# Swaps in an antibody Fv against the anti-sigma F factor antagonist

The target is the anti-sigma F factor antagonist from Jeotgalibacillus.

Target sequence (residues cited without a prefix): MACKVEAEIKGNILLLRMEGELDHHEVESIRSELTQLMDKNEIKHLVLNLSNLEFMDSSGLGLILGRYKSIQKAGGNVVLCSASPQVKRLFEMSGMFRILMVELSEERAFSRLGAVQ

Starting Fv (heavy chain H: and light chain L:, each numbered sequentially): VH: QVQLVQSGAEVKKPGASVKVSCKAFGYDFNFSPMHWVRQAPGQGLEWVGWIFPFSGLTNYAQKFQGRVTMTRDTSISTAYMELSRLRSDDTAVYYCARFSMRKSALDIWGQGTMVTVSS VL: DIQMTQSPSSVSASVGDRVTIACRASESKGNTLNWYQQRPGKAPQLLIYAISTLQSGVPSRFSGSGSGTDFTLTINSLQPEDFATYYCQQDDYFSSTFGGGTKLEIK

Backbone model:
């Protein structure tokens, strides 16, 4: 029950691709690594590709919210490219779609964030 | 220990309203949906709706739309269900139940609150 | 919305018997079919989730199976504490639907 995280940086945009399951076993190490990466590279925007994330619980939701708050303070945006049915259901019930931008692909997410820079 | 503790039995007249409370213990109340399910005497289980405590978002069964209101107070880990314009056929035991995201199921139930509606 | 049909509505059986209870959904919604046990005068309790996964503390004589729209709860070697009402239930993202229940009575 592991969560694989792949990170790419393009300018001030951080792209995260997550696979597997995001729960309390993984969240603290991921939070630490992301905070360091975002501070070091002066990240303003976040793109999330959760297409291969099969499960997320409340601790995973807390991680995403924490990153959103950091990005918001920097004046940036968080864009979701895709999510599994379970993650999408959680985001719908929790109200996350009221704060996340949604795009059809990573490419469209980067294009949209370029337009608002 | 995870548990749900509901308010006590209520007796109401037709046309009145009732508000049932459900206090959660032993888990993160904010991030687990709370469902309400009722059971008329001698009858089966009937889903009323859910509330997601973090957002306050709700979804109600069509039968109850317009008469039910679900709310919560996250500071005391308590969910509420209010049913208005009561009728005799609203006489039932009302249960709160926690929805487990991993199980996609109602894995912890309150003890139930009997609501009796009689003239 | 999903409609759930349980059969039979009641069954009489003896200790040691094998009992099966059927549940049919009006449409297929994947693997979100659950079973609950309700003993007289008590709140329901989760018995099986995700079609066939036993809740913690549930004896191995209980099993669930099925796919698509047709699901079955099986109790092998019925015990006195198994006399209760059983409900199937399915979640479709935004709502939940229970079957009508099957009352298991001692013969």
């Amino acid at each position: 029950m592991a969560c694989k995280v792949e990170a790419e940086i393009k300018g001030n945009i951080l792209l995260l691709r997550m696979e597997g399951e995001l729960d309390h076993h993984e969240v603290e190490s991921i939070r630490s690594e992301l905070t360091q990466l975002m501070d070091k590279n002066e990240i303003k925007h976040l793109v999330l590709n959760l297409s291969n994330l099969e499960f997320m619980d409340s601790s995973g939701l807390g991680l995403i919210l924490g990153r959103y708050k950091s990005i918001q303070k920097a004046g940036g945006n968080v864009v979701l490219c895709s999510a599994s049915p379970q993650v999408k259901r959680l985001f719908e019930m929790s109200g996350m779609f009221r704060i996340l931008m949604v795009e059809l692909s990573e490419e469209r997410a980067f294009s949209r964030l370029g337009a608002v820079q | 220990q995870v548990q749900l503790v509901q308010s006590g039995a209520e007796v109401k007249k037709p046309g009145a309203s009732v508000k049932v409370s459900c206090k959660a213990f032993g888990y993160d109340f904010n991030f687990s949906p709370m469902h309400w399910v009722r059971q008329a005497p001698g009858q089966g289980l009937e889903w009323v709706g859910w509330i997601f405590p973090f957002s306050g978002l709700t979804n109600y069964a069509q039968k109850f739309q317009g008469r039910v209101t679900m709310t919560r107070d996250t500071s005391i880990s308590t969910a509420y269900m209010e049913l208005s314009r009561l009728r005799s056929d609203d006489t039932a035991v009302y249960y709160c139940a926690r929805f487990s995201m991993r199980k996609s199921a109602l894995d912890i139930w309150g003890q139930g609150t009997m609501v009796t509606v009689s003239s | 919305d999903i409609q759930m049909t349980q059969s039979p509505s009641s069954v009489s059986a003896s200790v040691g018997d094998r009992v099966t209870i059927a549940c049919r959904a009006s449409e297929s919604k994947g693997n979100t079919l659950n079973w609950y046990q309700q003993r007289p005068g008590k709140a329901p309790q989760l018995l099986i989730y995700a079609i066939s996964t036993l809740q913690s503390g549930v004896p191995s004589r209980f099993s669930g199976s099925g796919s698509g729209t047709d699901f079955t709860l099986t109790i092998n070697s019925l015990q006195p504490e198994d006399f209760a009402t059983y409900y199937c239930q399915q979640d479709d993202y935004f709502s939940s639907t229970f079957g009508g229940g099957t009352k298991l009575e001692i013969k």

All structures and binding outcomes here are computed predictions, with no affinity measurements behind them.

## Design 1: H:serine 55 to lysine and L:phenylalanine 94 to tyrosine

With these two swaps, the Fv is predicted to bind far better than the starting design. In CDR-H2, H:Ser55 hydrogen-bonds to the backbone of target Met93 and touches Ser94, whereas H:Lys55 lies against Gly95. In CDR-L3, L:Phe94 merely rests on Glu92, while the hydroxyl-bearing L:Tyr94 hydrogen-bonds to it and meets Arg89.

Nearby, H:Phe52 gains Leu90 and H:Phe54 gains Met96. Better polar pairing and wider hydrophobic contact may both help, but neither swap can take the credit alone. Both enter the current lead.

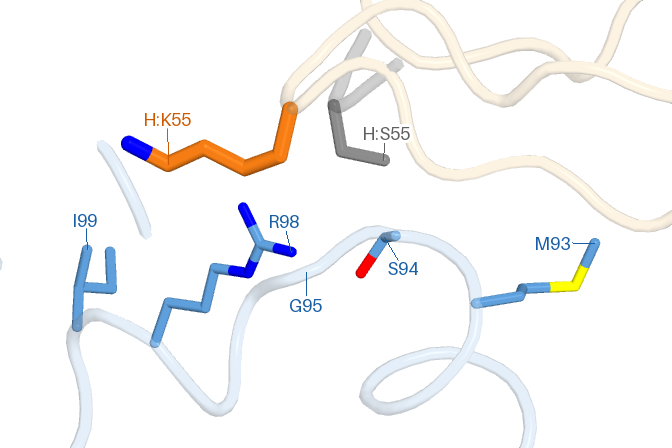
H:serine 55 to lysine near target Met93, Ser94 and Gly95, with the old side chain gray, the new one orange and the target residues blue. The close-ups each come from a single predicted structure, whose polar contacts are dashed; some don't hold up in repeat predictions, and the text doesn't count them.

## Design 2: H:arginine 102 to leucine and L:tyrosine 93 to methionine

This pair scores far below the current lead and is dropped. H:Arg102, in CDR-H3, forms salt bridges with Glu21 and Asp23 and leans on Phe55. L:Tyr93 hydrogen-bonds to Gln86 and touches Arg89 and Met93. The variant cannot be placed reliably, but leucine has no charge and methionine no hydroxyl, so either lost polar interaction could be responsible.

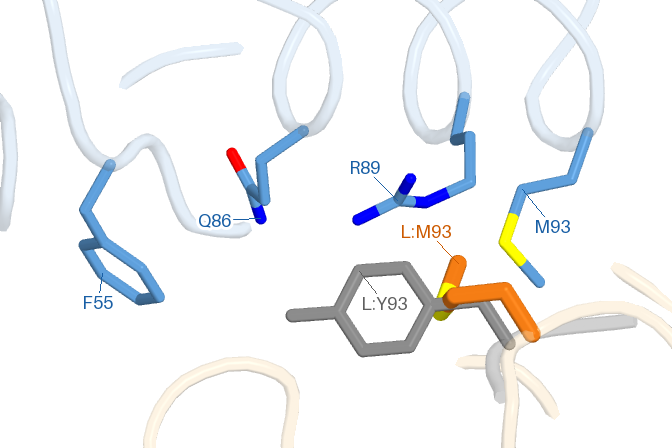
L:tyrosine 93 to methionine, overlaid on the earlier pose beside target Gln86, Arg89 and Met93.

## Design 3: H:phenylalanine 31 to leucine

Leucine here is predicted to bind much more weakly, and the current lead stands. The ring of H:Phe31, in CDR-H1, covers a helical patch made of Ser58, Leu61, Gly62 and Leu65. A smaller side chain may cover too little of it in this version of the loop, although no dependable model of the complex is available to check.

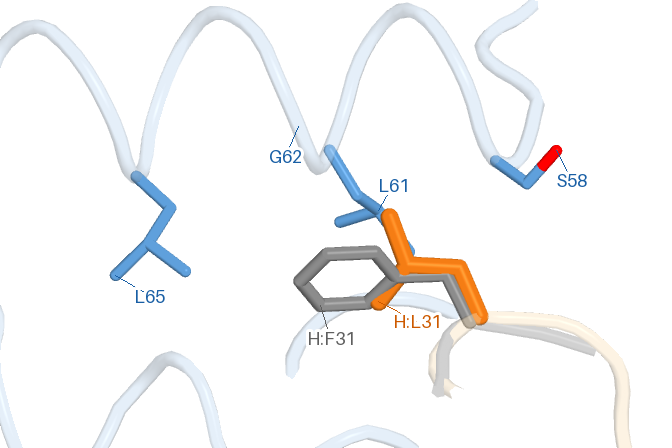
H:phenylalanine 31 to leucine, superimposed on the earlier pose at target Ser58, Leu61, Gly62 and Leu65.

## Design 4: H:phenylalanine 31 to tyrosine

The tyrosine variant scores about level with the current lead and is not adopted. H:Tyr31 meets the same helical residues as phenylalanine, while H:Phe54 loses touch with Met96. The patch appears to accept the extra hydroxyl without offering it a hydrogen bond.

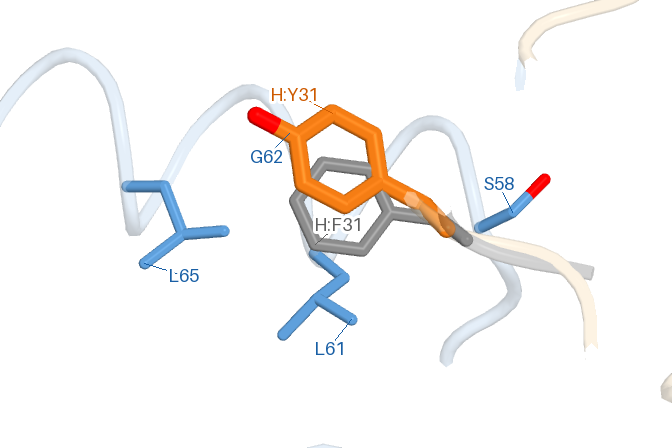
H:phenylalanine 31 to tyrosine against target Ser58, Leu61, Gly62 and Leu65.

## Design 5: H:phenylalanine 54 to leucine and H:arginine 102 to lysine

The doubly swapped Fv is predicted to bind far worse, so neither change is kept. In the current lead, H:Phe54 sits against Leu65 and Met96, and H:Arg102 pairs with Glu21 and Asp23. Leucine preserves hydrophobicity and lysine preserves charge, but each gives up a broad, flat group. With the variant's position uncertain, their effects cannot be separated.

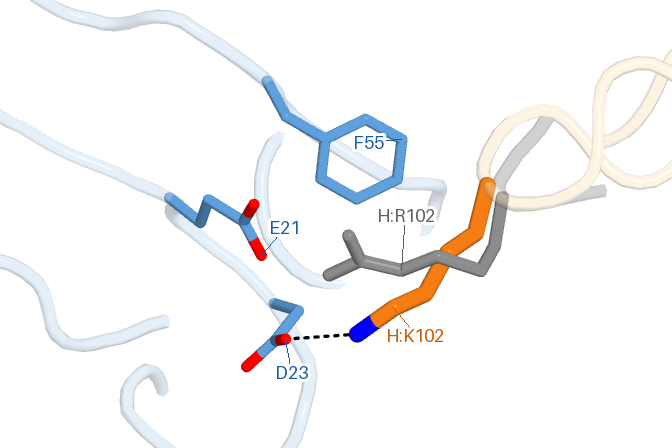
H:arginine 102 to lysine near target Glu21, Asp23 and Phe55.

## Design 6: H:phenylalanine 52 to leucine

This single swap scores far below the current lead and is set aside. H:Phe52, in CDR-H2, nestles among Leu61, Leu90, Met93 and Ser94, a largely nonpolar helical surface. No trustworthy placement emerges for the leucine variant. The site probably needs the size and shape of the ring as well as its hydrophobicity.

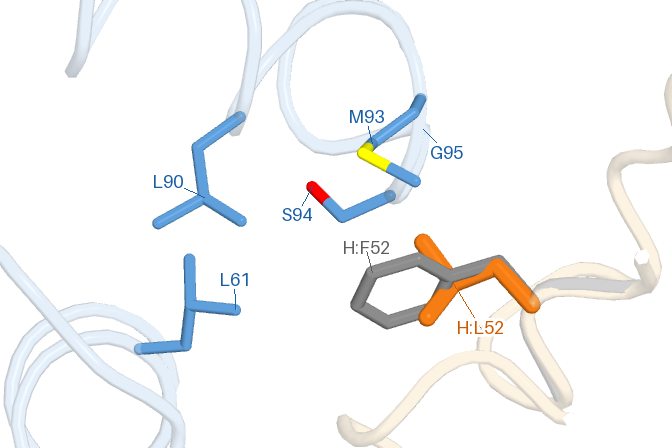
H:phenylalanine 52 to leucine, overlaid on the earlier pose among target Leu61, Leu90, Met93 and Ser94.

## Design 7: H:lysine 55 to proline and H:leucine 57 to serine

Predicted binding is much weaker with these swaps, leaving the current lead in place. Both original residues touch Gly95, and H:Leu57 also lies along Arg98; where their replacements sit is unclear. Proline may distort the CDR-H2 backbone and serine removes nonpolar surface, so either could account for the loss.

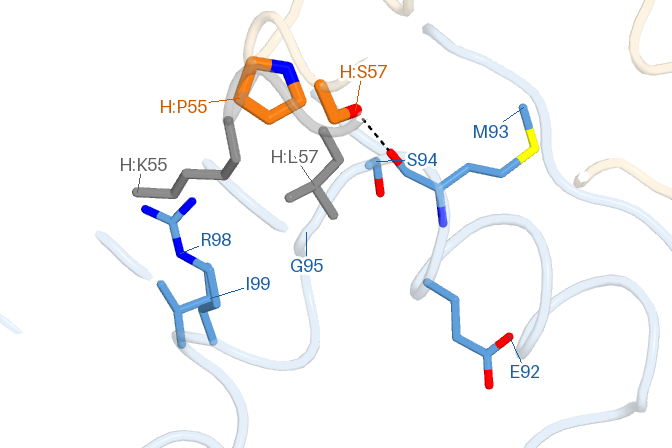
H:lysine 55 to proline and H:leucine 57 to serine near target Gly95 and Arg98.

## Design 8: H:leucine 57 to serine

With serine alone, the Fv is again predicted to bind far worse than the current lead, and the swap is discarded. Proline is thus not needed for a large loss. Although the new contacts are uncertain, serine is plausibly too short and polar to replace leucine against Gly95 and Arg98.

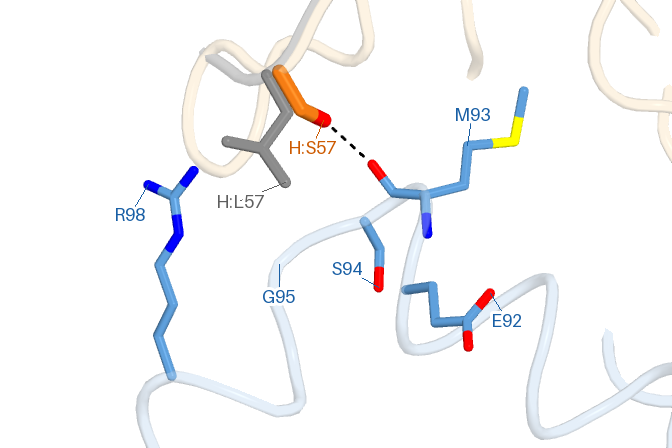
H:leucine 57 to serine beside target Ser94, Gly95 and Arg98.

## Design 9: H:phenylalanine 52 to tyrosine

This variant scores far below the current lead, which keeps its phenylalanine. The model offers no firm binding arrangement, but a hydroxyl among Leu61, Leu90 and Met93 could crowd the site or be buried without a partner. Since leucine also fares badly, the position seems selective for an unsubstituted aromatic ring.

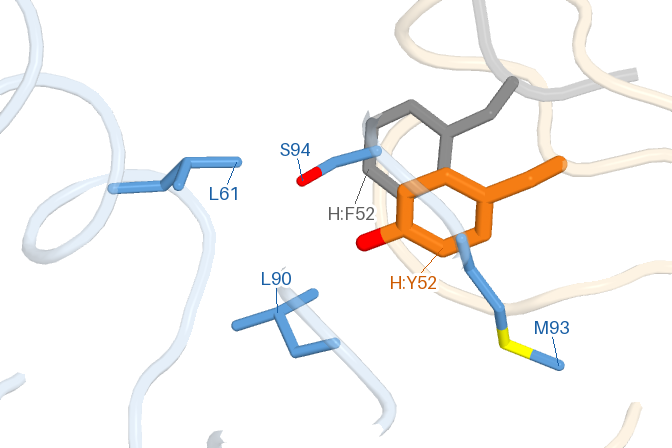
H:phenylalanine 52 to tyrosine among target Leu61, Leu90, Met93 and Ser94.

## Design 10: H:serine 32 to arginine

The arginine variant is predicted to bind more tightly and becomes the current lead. Both H:Ser32 and H:Arg32 only graze Ser58, so direct contacts do not explain the gain. An effect on the shape of CDR-H1 or on longer-range electrostatics is possible.

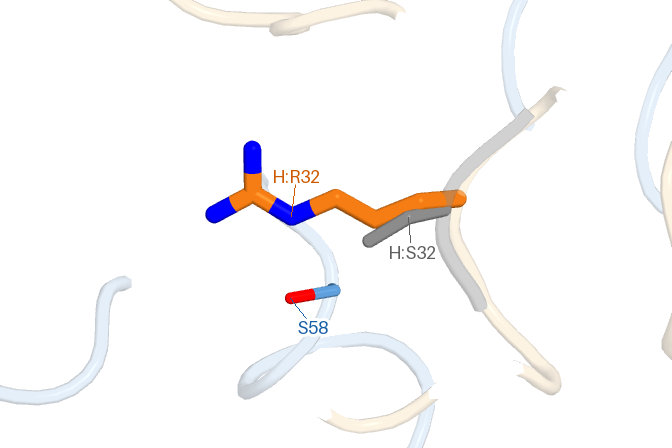
H:serine 32 to arginine next to target Ser58.

## Design 11: H:phenylalanine 31 to leucine, alongside H:Arg32

This time the swap scores above the current lead and is carried forward. H:Leu31 keeps Ser58 and Leu61 but gives up Gly62 and Leu65, a smaller footprint that does not itself explain the improvement.

The only difference from design 3, where the same swap is very costly, is the neighbouring H:Arg32. Arginine may settle the loop in a way that suits leucine. A swap's result in one sequence need not hold in another.

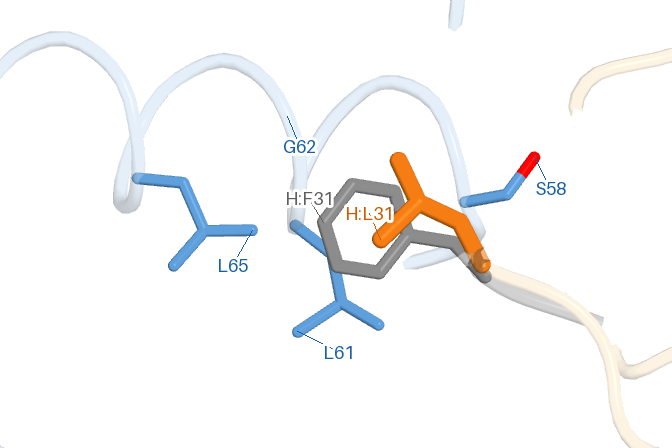
H:phenylalanine 31 to leucine facing target Ser58, Leu61, Gly62 and Leu65.

## Design 12: H:arginine 102 to lysine

With lysine, the Fv is predicted to bind much more weakly, so arginine stays. H:Lys102 retains the salt bridge to Glu21 and the contact with Phe55 but loses Asp23. Arginine's forked guanidinium group can engage neighbouring carboxylates together, which lysine's compact amino group apparently cannot do here. Positive charge alone seems insufficient.

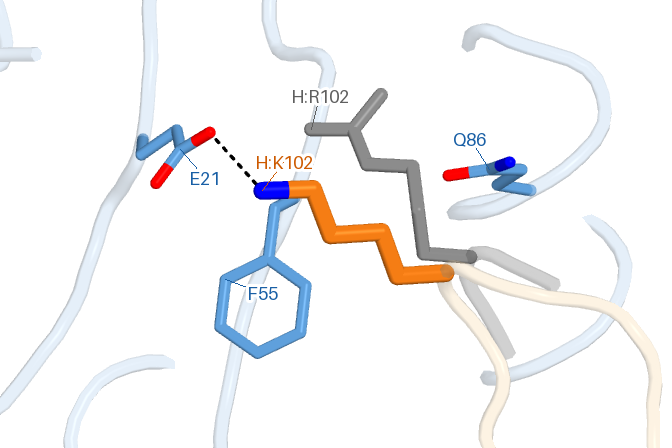
H:arginine 102 to lysine near target Glu21 and Phe55, with the earlier binder overlaid on the new pose.

## Design 13: H:arginine 102 to lysine and L:tyrosine 94 to phenylalanine

The combination scores far below the current lead and is not retained. It removes both the guanidinium that spans Glu21 and Asp23 and the hydroxyl suited to Glu92, and it yields no reliable complex. Lysine alone already causes a large drop, so the value of the L:Tyr94 hydrogen bond remains open.

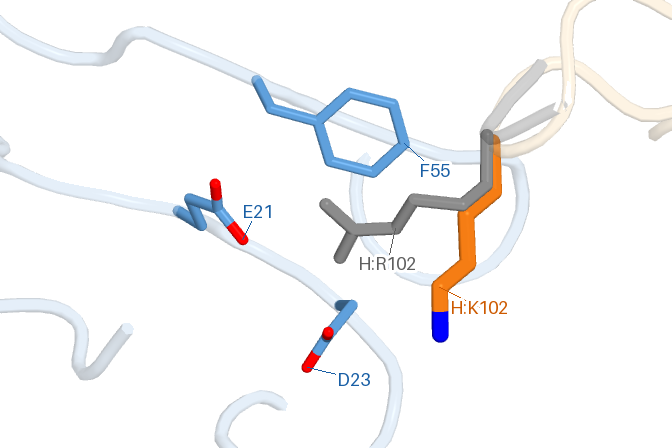
H:arginine 102 to lysine, superimposed on the earlier pose at target Glu21, Asp23 and Phe55.

## Design 14: H:arginine 102 to tyrosine and L:tyrosine 93 to phenylalanine

This design is predicted to bind far worse, and the current lead is unchanged. A neutral H:Tyr102 cannot form salt bridges with Glu21 and Asp23, and the L:Phe93 side chain cannot hydrogen-bond to Gln86. The variant's geometry is unresolved. Earlier results make the lost arginine a likely cause, without clearing the light-chain swap.

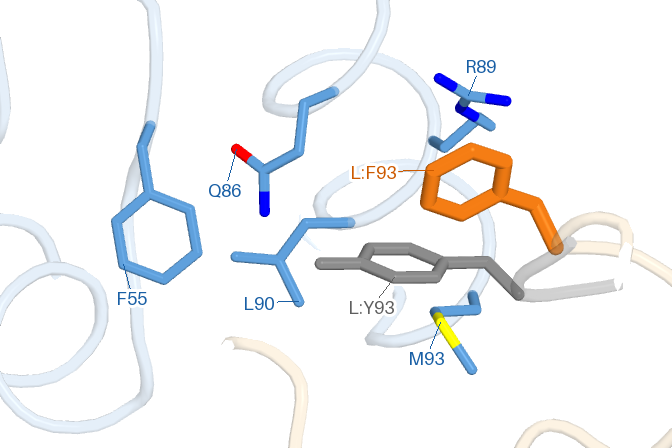
L:tyrosine 93 to phenylalanine, overlaid on the earlier pose near target Gln86, Arg89 and Met93.

## Design 15: H:lysine 55 to serine and H:leucine 57 to serine

The two serines score far below the current lead and are dropped. Packing against Gly95 and Arg98 gives way to hydrogen bonds, from H:Ser55 to the Ser94 backbone and from H:Ser57 to Arg98. Elsewhere, H:Met101 loses Phe55 and L:Tyr93 loses Met93.

The new bonds, which must compete with water, apparently fail to repay the lost packing. This agrees with design 8 but does not isolate the role of H:Lys55.

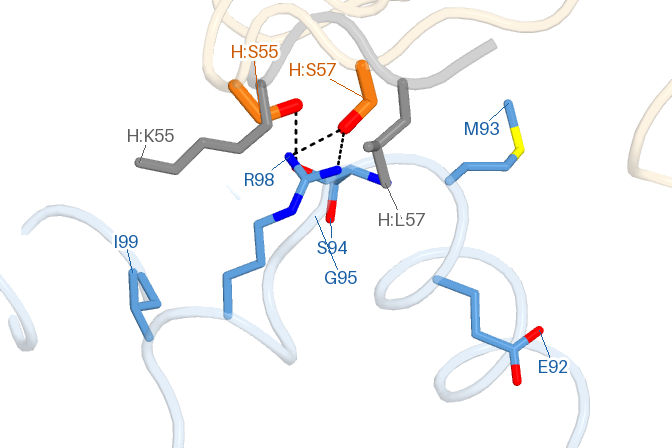
H:lysine 55 to serine and H:leucine 57 to serine beside target Ser94, Gly95 and Arg98.

## Design 16: H:phenylalanine 54 to isoleucine and L:aspartate 92 to leucine

Far weaker binding is predicted for this pair, and neither swap is adopted. In the current lead, H:Phe54 reaches Leu65, Met96 and Ile99, while L:Asp92 only brushes Arg89. The replacements cannot be located with confidence. Branched isoleucine may fit the hydrophobic patch poorly, though removing a negative charge near Arg89 could also matter.

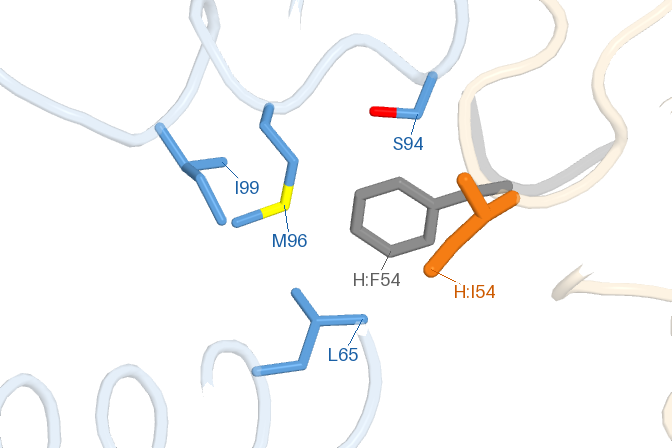
H:phenylalanine 54 to isoleucine, superimposed on the earlier pose at target Leu65, Met96 and Ile99.

## Design 17: H:leucine 31 to phenylalanine and H:arginine 102 to lysine

This variant is predicted to bind far worse than the current lead and is set aside. H:Phe31 regains Gly62 and Leu65. H:Lys102 still touches Phe55 and pairs with Asp23, but loses Glu21. As in design 12, lysine serves only part of the acidic site, and the broader contact of H:Phe31 does not rescue the design.

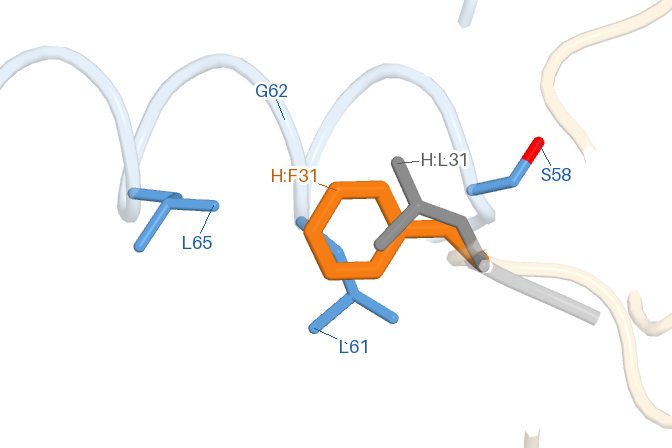
H:leucine 31 to phenylalanine against target Ser58, Leu61, Gly62 and Leu65.

## The overall best design

Design 11 is the best of the series. It is predicted to bind far better than the start, with a confidently modelled interface. It carries H:phenylalanine 31 to leucine, H:serine 32 to arginine, H:serine 55 to lysine and L:phenylalanine 94 to tyrosine.

Final sequence: VH: QVQLVQSGAEVKKPGASVKVSCKAFGYDFNLRPMHWVRQAPGQGLEWVGWIFPFKGLTNYAQKFQGRVTMTRDTSISTAYMELSRLRSDDTAVYYCARFSMRKSALDIWGQGTMVTVSS VL: DIQMTQSPSSVSASVGDRVTIACRASESKGNTLNWYQQRPGKAPQLLIYAISTLQSGVPSRFSGSGSGTDFTLTINSLQPEDFATYYCQQDDYYSSTFGGGTKLEIK

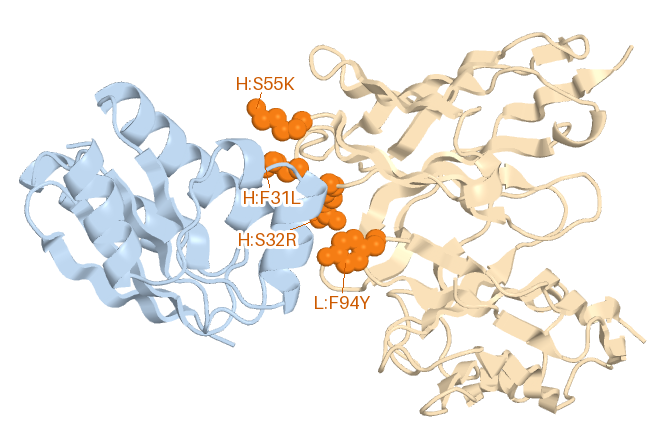
The whole final complex, with the target pale blue, the binder pale orange and the side chains that differ from the start as orange spheres.

## What this target wants from a binder

The predictions favor a hydrophobic core flanked by well-matched polar groups. H:Phe52 fits the surface around Leu61, Leu90 and Met93, and H:Leu57 supplies nonpolar bulk at Gly95 and Arg98. H:Phe54 extends the core to Leu65, Met96 and Ile99, though it is never swapped alone. H:Pro33, H:Trp50 and H:Met101 add packing whose importance is untested.

Among the polar contacts, the clearest preference is for H:Arg102, which spans Glu21 and Asp23. The best designs also hold L:Tyr93 at Gln86, L:Tyr94 at Glu92 and H:Lys55 at Gly95, although support for these comes only from paired swaps. In CDR-H1, the predictions favor H:Arg32 together with H:Leu31.

They disfavor replacing H:Arg102 even with lysine, exchanging H:Phe52 for leucine or tyrosine, shrinking H:Leu57 to serine, and introducing H:Leu31 while H:Ser32 remains.